The target is a STAS domain-containing protein from Streptomyces.

Target sequence: MSLDGAVTTSRDAGAVTDGQVGGRLPDRTAVARYEAHGTGVVVAHGSYDMQTVAPLATALGTAAEKYRKVVLDVSGVTFADSSFLNLLILTHRTTDLRLAGPTPQVKRILEITGVDTVLEVRETVEDAAAC

Starting binder, a nanobody numbered sequentially along its chain: QVQLQESGGGLVQAGGSLRLSCAASGYTSGILAIAWYRQAPGKEREFVAAIKRDGDTVYADSVKGRFTISRDNAKNTVYLQMNSLKPEDTAVYYCAALRVLDGNAYHYWGQGTQVTVSS

All structures and effects on binding described here are computed predictions, not measurements.

## Asparagine at 58

What does V58->N do in the binder's CDR2 loop? The variant ranks far worse than the starting design, which remains the template, the best design so far and the base for each new variant.

V58 only grazes the target's R108 and E111. Asparagine might seem a reasonable neighbor for these charged residues, yet the variant has no reliably predicted pose, so the contacts cannot explain the drop.

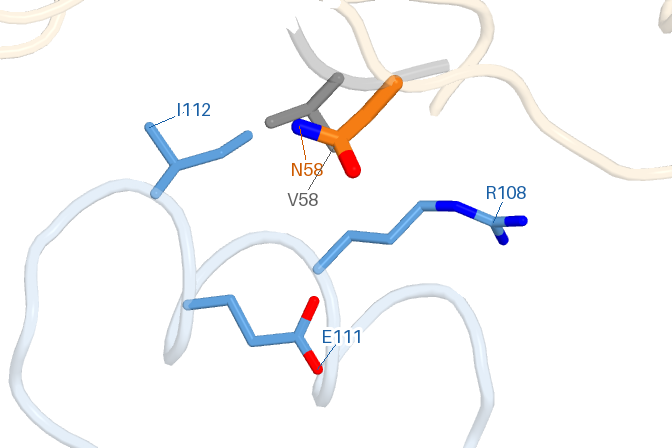
V58->N beside target R108, E111 and I112, with the old side chain in gray, the new one in orange and target residues in blue. Here and below, any dashes link polar atoms that lie close in one sampled model; the text goes by what most predictions agree on, which may be fewer bonds.

## Aromatics at 52 and 104

How does the binder fare with K52->F in CDR2 and N104->Y in CDR3? It scores far below the template.

Both original residues sit at the margins of the interface, K52 brushing the target's E111 and I112, and N104 brushing its N86. With two bulky rings in their place, the binder can no longer be positioned with confidence. Either replacement could be responsible.

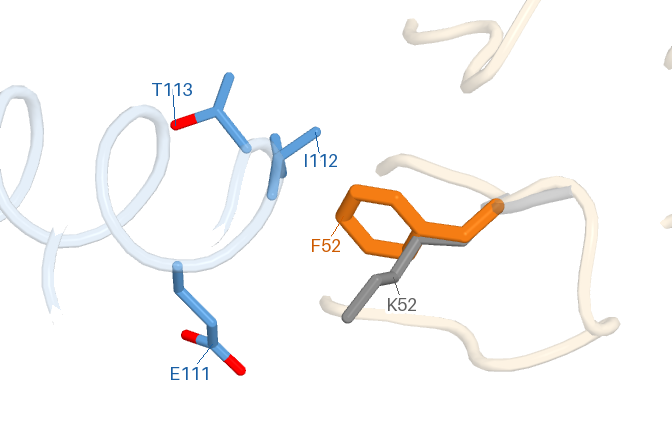
K52->F near target E111, I112 and T113, with the variant overlaid on the template's pose.

## Lysine at 98

What happens when L98->K puts a charge in CDR3? The predicted effect is strongly negative.

In the template, L98 rests against the target's T113, whose methyl group suits a nonpolar partner. The lysine variant yields no trustworthy model of the complex. A plausible reason is the cost of taking a charged group out of water without an opposite charge to meet it.

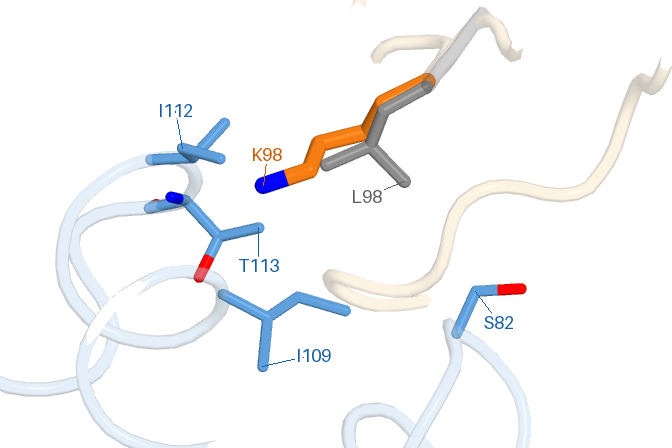
L98->K superimposed on the template's pose, with target S82, I109, I112 and T113.

## Swapping 106 and 107

What if two CDR3 neighbors trade places through Y106->H and H107->Y? The variant underperforms in silico by a wide margin.

Y106 hardly reaches the target's S82, but H107 is closely engaged. It lies against the target's D81 and S82 and hydrogen bonds with both the backbone and the side chain of that serine. No convincing pose survives the swap. Disturbing the histidine's network is the likelier cause, though this pair does not isolate it.

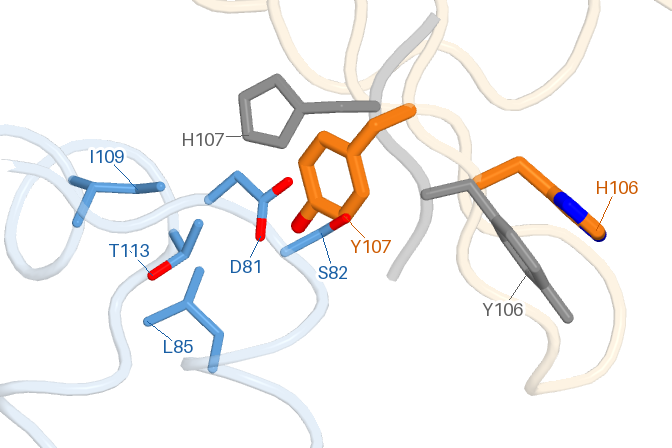
Y106->H and H107->Y placed on the template's pose, alongside target D81, S82, L85, I109 and T113.

## Tryptophan at 33

What is the effect of A33->W in CDR1? It is predicted to destabilize the complex severely.

A33 makes only glancing contact with the target's I112. A larger hydrophobic side chain could in principle cover more of that isoleucine, but with tryptophan the binder's placement becomes uncertain. There is probably too little room: a light contact need not mean an empty pocket.

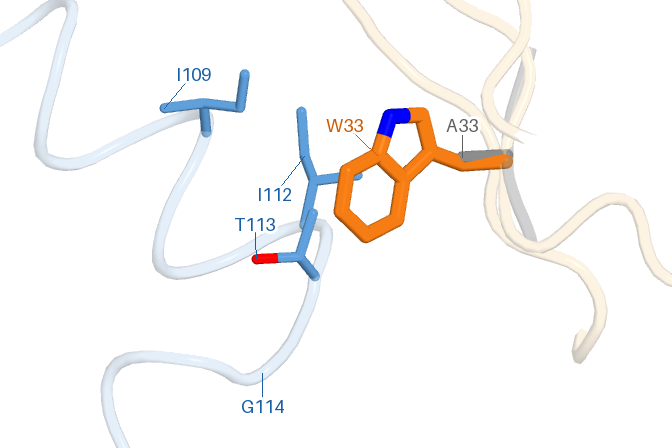
A33->W overlaid on the template's pose, near target I109, I112, T113 and G114.

## Aspartate at 58, glutamine at 106

Where do V58->D in CDR2 and Y106->Q in CDR3 leave the design? It ranks better, and this variant becomes the template.

Whereas valine merely skimmed the target's R108, D58 settles against it and forms a salt bridge. Q106, like the tyrosine before it, scarcely meets the target's S82. Elsewhere, the binder's L32 and A33 now pack against target I112, and its Y37 gains a hydrogen bond to target Q105 as its F47 backbone loses one.

The charge pair is the most apparent explanation, especially since the similarly shaped but neutral asparagine fares so poorly. Still, Q106 may share the credit.

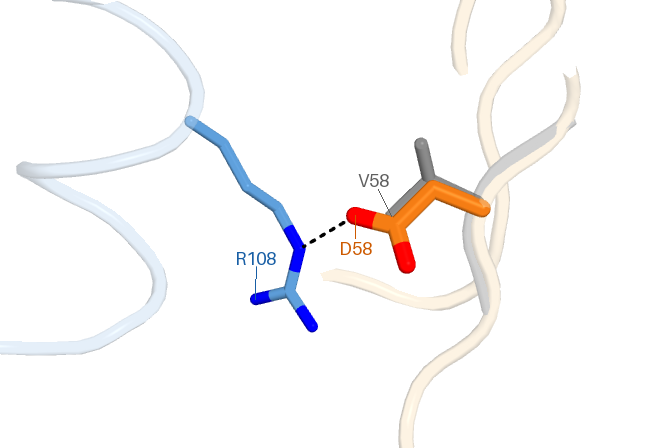
V58->D next to target R108, with the previous binder overlaid on the new pose.

## Methionine at 34, phenylalanine at 52

How does the new template respond to I34->M in CDR1 and K52->F in CDR2? The variant scores far below it.

I34 has no consistent contact with the target, and K52 only just reaches the target's I112. After the replacements, the predicted arrangement is too uncertain to read. Suspicion falls on F52, common to both poor variants at that position, but M34 could also disturb the nanobody's own packing.

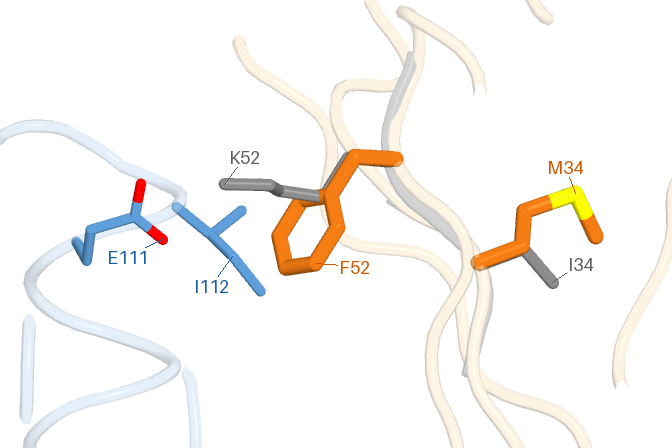
K52->F and I34->M superimposed on the template's pose, with target E111 and I112.

## Serine at 33

What comes of adding a hydroxyl group to CDR1 with A33->S? The variant outperforms the template in silico, and S33 is carried forward.

Serine sits against the target's I112 just as alanine does, and no new hydrogen bond to the target appears, so the contacts leave the gain unexplained. Taken with the tryptophan result, it suggests that this position suits a small side chain.

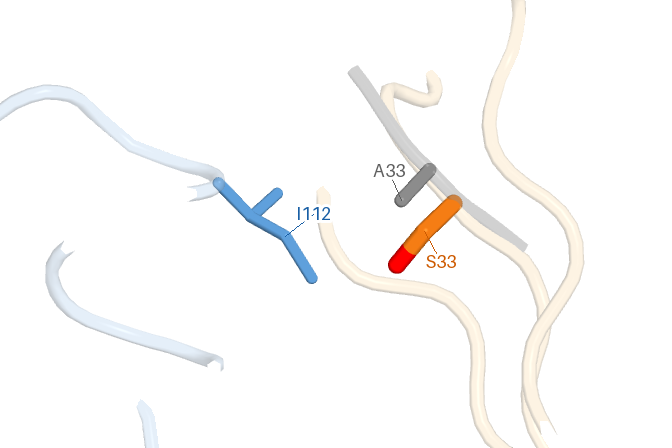
A33->S beside target I112.

## Glycine at 52

What if K52->G removes this CDR2 side chain altogether? The predicted effect is large and negative.

The lysine has only a faint contact with the target's I112, yet without it no dependable pose emerges. This time the replacement stands alone, so position 52 matters more than its contacts imply. Lysine may support the loop's shape, or glycine may make the backbone too flexible.

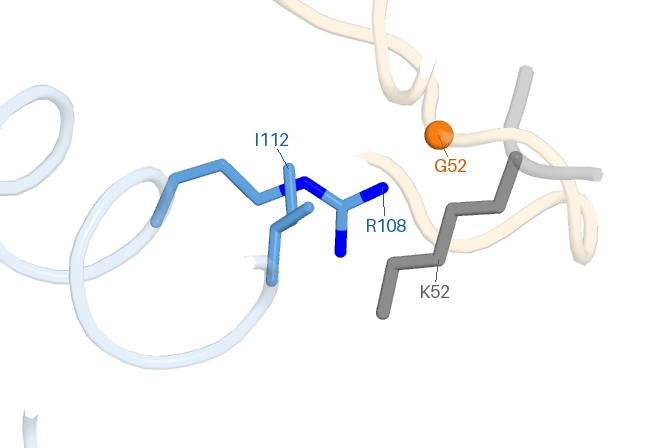
K52->G near target R108 and I112.

## Tryptophan at 58

How does a large ring compare with an acid in D58->W? The variant ranks worse, and the template keeps D58.

Tryptophan still leans on the target's R108 and also reaches its I112, but the salt bridge is gone. The binder also loses packing between its Y37 and target Q105, and between its L98 and target I109 and I112. The added surface apparently does not make up for these losses.

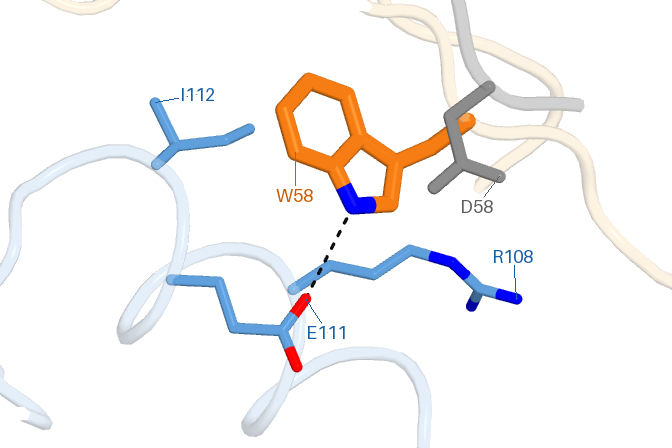
D58->W with target R108, E111 and I112.

## Lysine at 59, glutamine at 98

What follows from combining Y59->K in CDR2 with L98->Q in CDR3? Together they are predicted to destabilize the complex greatly.

In this template, Y59 lightly touches the target's R108, while L98 nestles among its I109, I112 and T113. The variant cannot be placed reliably. Polar glutamine seems a poor match for that largely nonpolar patch, in line with the lysine result at 98, although K59 may contribute.

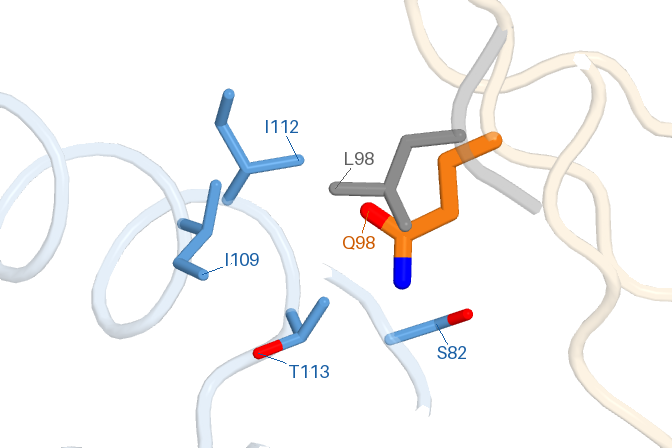
L98->Q overlaid on the template's pose, with target S82, I109, I112 and T113.

## Arginine at 104, phenylalanine at 105

What do N104->R and A105->F do together in CDR3? The variant scores far above the template and takes its place.

A105 lies against the target's S82 and L85, and its backbone hydrogen bonds to target N86. F105 keeps all of this and extends to the target's T113 and V115. R104, like asparagine, stays at the fringe of target N86. Meanwhile, the binder's K52 closes onto target I112, its L98 loses packing with that residue, and its V100 loses packing with target T113.

The ring appears to fill a hydrophobic patch between helical segments that alanine is too short to span. That points to F105, but the gain belongs to the pair.

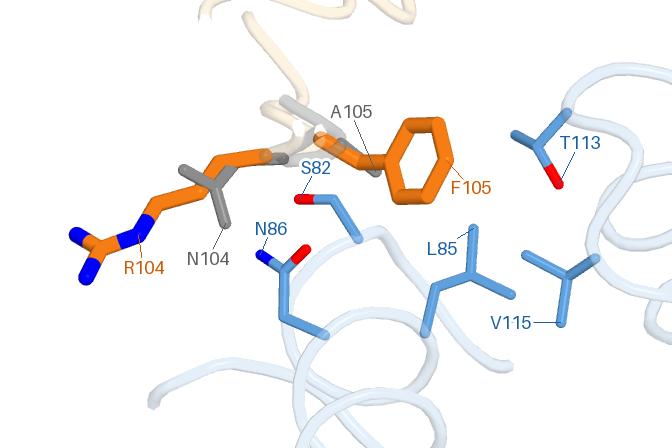
A105->F and N104->R among target S82, L85, N86, T113 and V115.

## Methionine at 58

How does a flexible, nonpolar side chain do in D58->M? It ranks far worse than the template.

Methionine cannot reproduce aspartate's salt bridge to the target's R108, and the prediction settles on no clear binding mode. Losing the charge probably contributes, but it cannot be the whole story, since neutral valine and tryptophan both allow a pose in earlier designs.

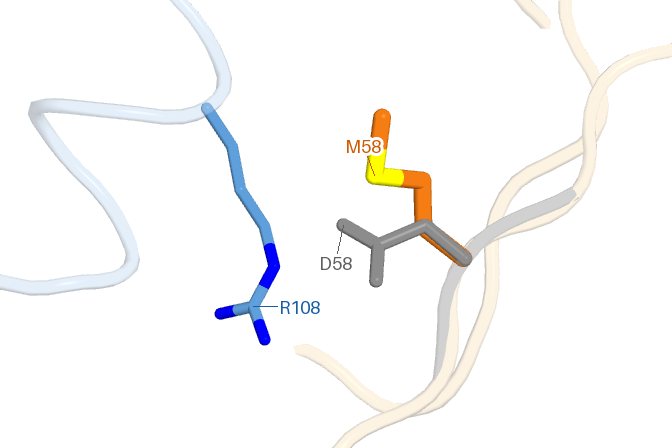
D58->M placed on the template's pose, beside target R108.

## Tryptophan at 58, glutamine at 105

What is the result of pairing D58->W with F105->Q? The variant heavily underperforms the template in silico.

It gives up both the acid that pairs with the target's R108 and the ring that covers its S82, L85, T113 and V115. No credible pose remains. W58 is already unfavorable alone in an earlier template, and a polar amide on the hydrophobic patch plausibly adds to the cost.

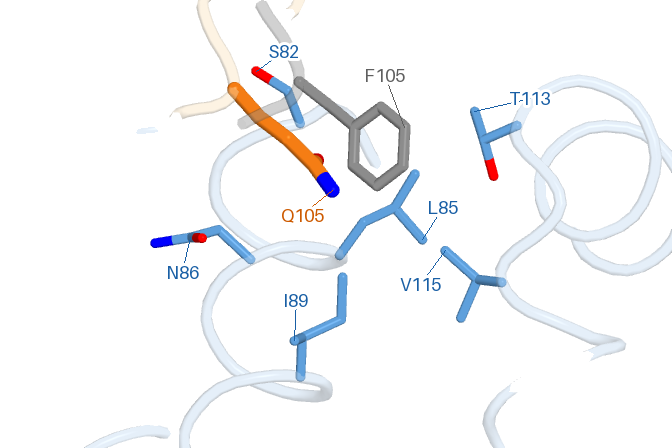
F105->Q with target S82, L85, N86, I89, T113 and V115.

## Tyrosine at 107

What does H107->Y do by itself? Its predicted effect is sharply negative.

The template's H107 fits against the target's D81 and S82 and hydrogen bonds with the latter. With tyrosine, the binder's position is unresolved. The longer side chain likely cannot match the geometry of histidine's ring nitrogens, and this replacement could be enough to account for the earlier swap's result.

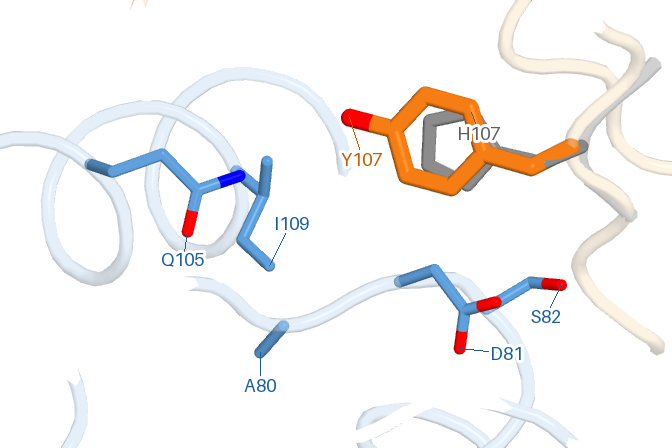
H107->Y near target A80, D81, S82, Q105 and I109.

## Alanine at 105, tyrosine at 106

What happens when F105->A and Q106->Y restore two starting residues? The variant scores below the template.

A105 retains the packing with target S82 and L85 and the backbone hydrogen bond to N86, but falls short of T113 and V115. Binder position 106 remains marginal to target S82. The binder's L98 and V100 regain contact with target I112 and T113, respectively, while its L32 loses T113. This fits a useful role for the phenyl ring, without separating it from the change at 106.

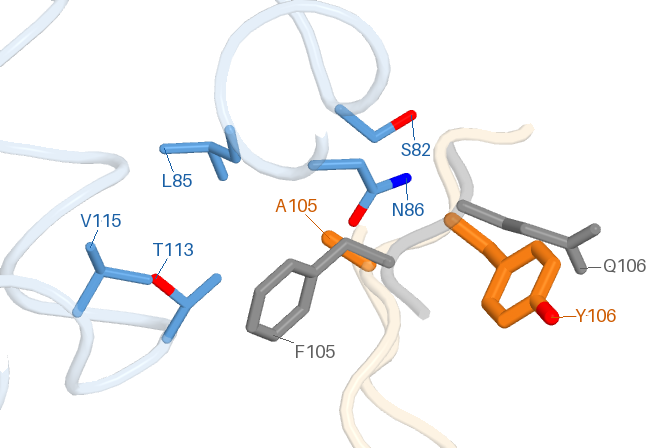
F105->A and Q106->Y alongside target S82, L85, N86, T113 and V115.

## Tyrosines at 98 and 105

How do L98->Y and F105->Y play out in CDR3? The variant ranks far worse, leaving the template unchanged.

Locally, the contacts look generous. Y98 adds the target's I109 and I112 to leucine's contact with T113, while Y105 trades target S82 for I89 and keeps the rest. New hydrogen bonds also link binder S33 to the backbone of target I112, and the backbone of binder R45 to target Q105.

However, the binder's Y37 loses both its packing against target F79 and its hydrogen bond to Q105. Its E44 loses a hydrogen bond to target S47, and its D58 comes close to the like-charged target E111. The larger rings may shift the whole binder, gaining local contacts at the framework's expense.

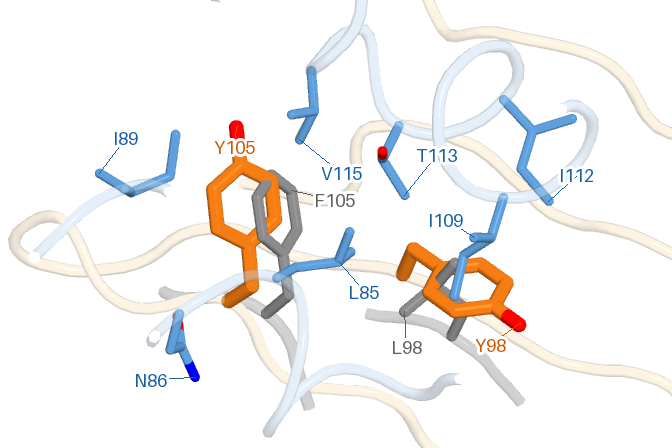
F105->Y and L98->Y with target L85, N86, I89, I109, I112, T113 and V115.

## What this target wants from a binder

The best design overall carries A33->S, V58->D, N104->R, A105->F and Y106->Q. It ranks far better than the start, and its interface is predicted with confidence.

Its sequence: QVQLQESGGGLVQAGGSLRLSCAASGYTSGILSIAWYRQAPGKEREFVAAIKRDGDTDYADSVKGRFTISRDNAKNTVYLQMNSLKPEDTAVYYCAALRVLDGRFQHYWGQGTQVTVSS

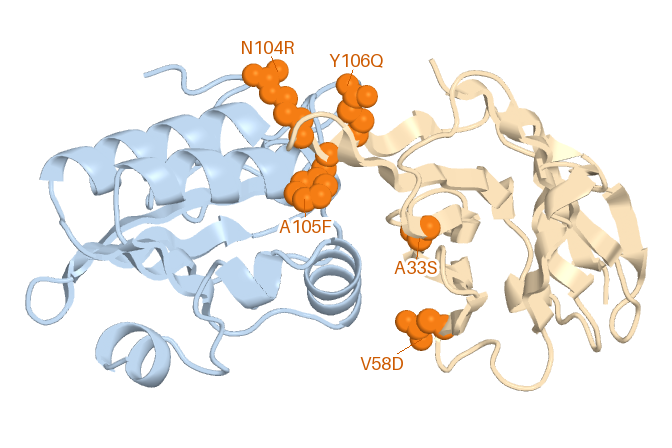
The whole final complex, with the target in pale blue, the binder in pale orange and side chains that differ from the start as orange spheres.

In CDR3, the predictions favor phenylalanine at 105 across the target's L85, T113 and V115, leucine at 98 against its T113, and histidine at 107 to hydrogen bond with its S82. The binder's R104 and Q106 arrive in favorable pairs, but make little contact, and their own value is unresolved.

In the other loops, the preferred residues are aspartate at 58, paired with the target's R108, and a small serine at 33 and lysine at 52, both against its I112. The modelled interface also draws on the framework: the binder's Y37, R45 and W109 gather around target F79, while its E44 and R45 form salt bridges with target R28 and D49, respectively. No variant tests those positions directly.

The predictions argue against great bulk at 33, giving up the lysine at 52 or the acid at 58, and tyrosine at 107. Lysine at 98 is also unfavorable, as are the paired replacements that put glutamine or tyrosine at 98 or 105. They favor added hydrophobic contact where it leaves the charge pairs and framework contacts intact.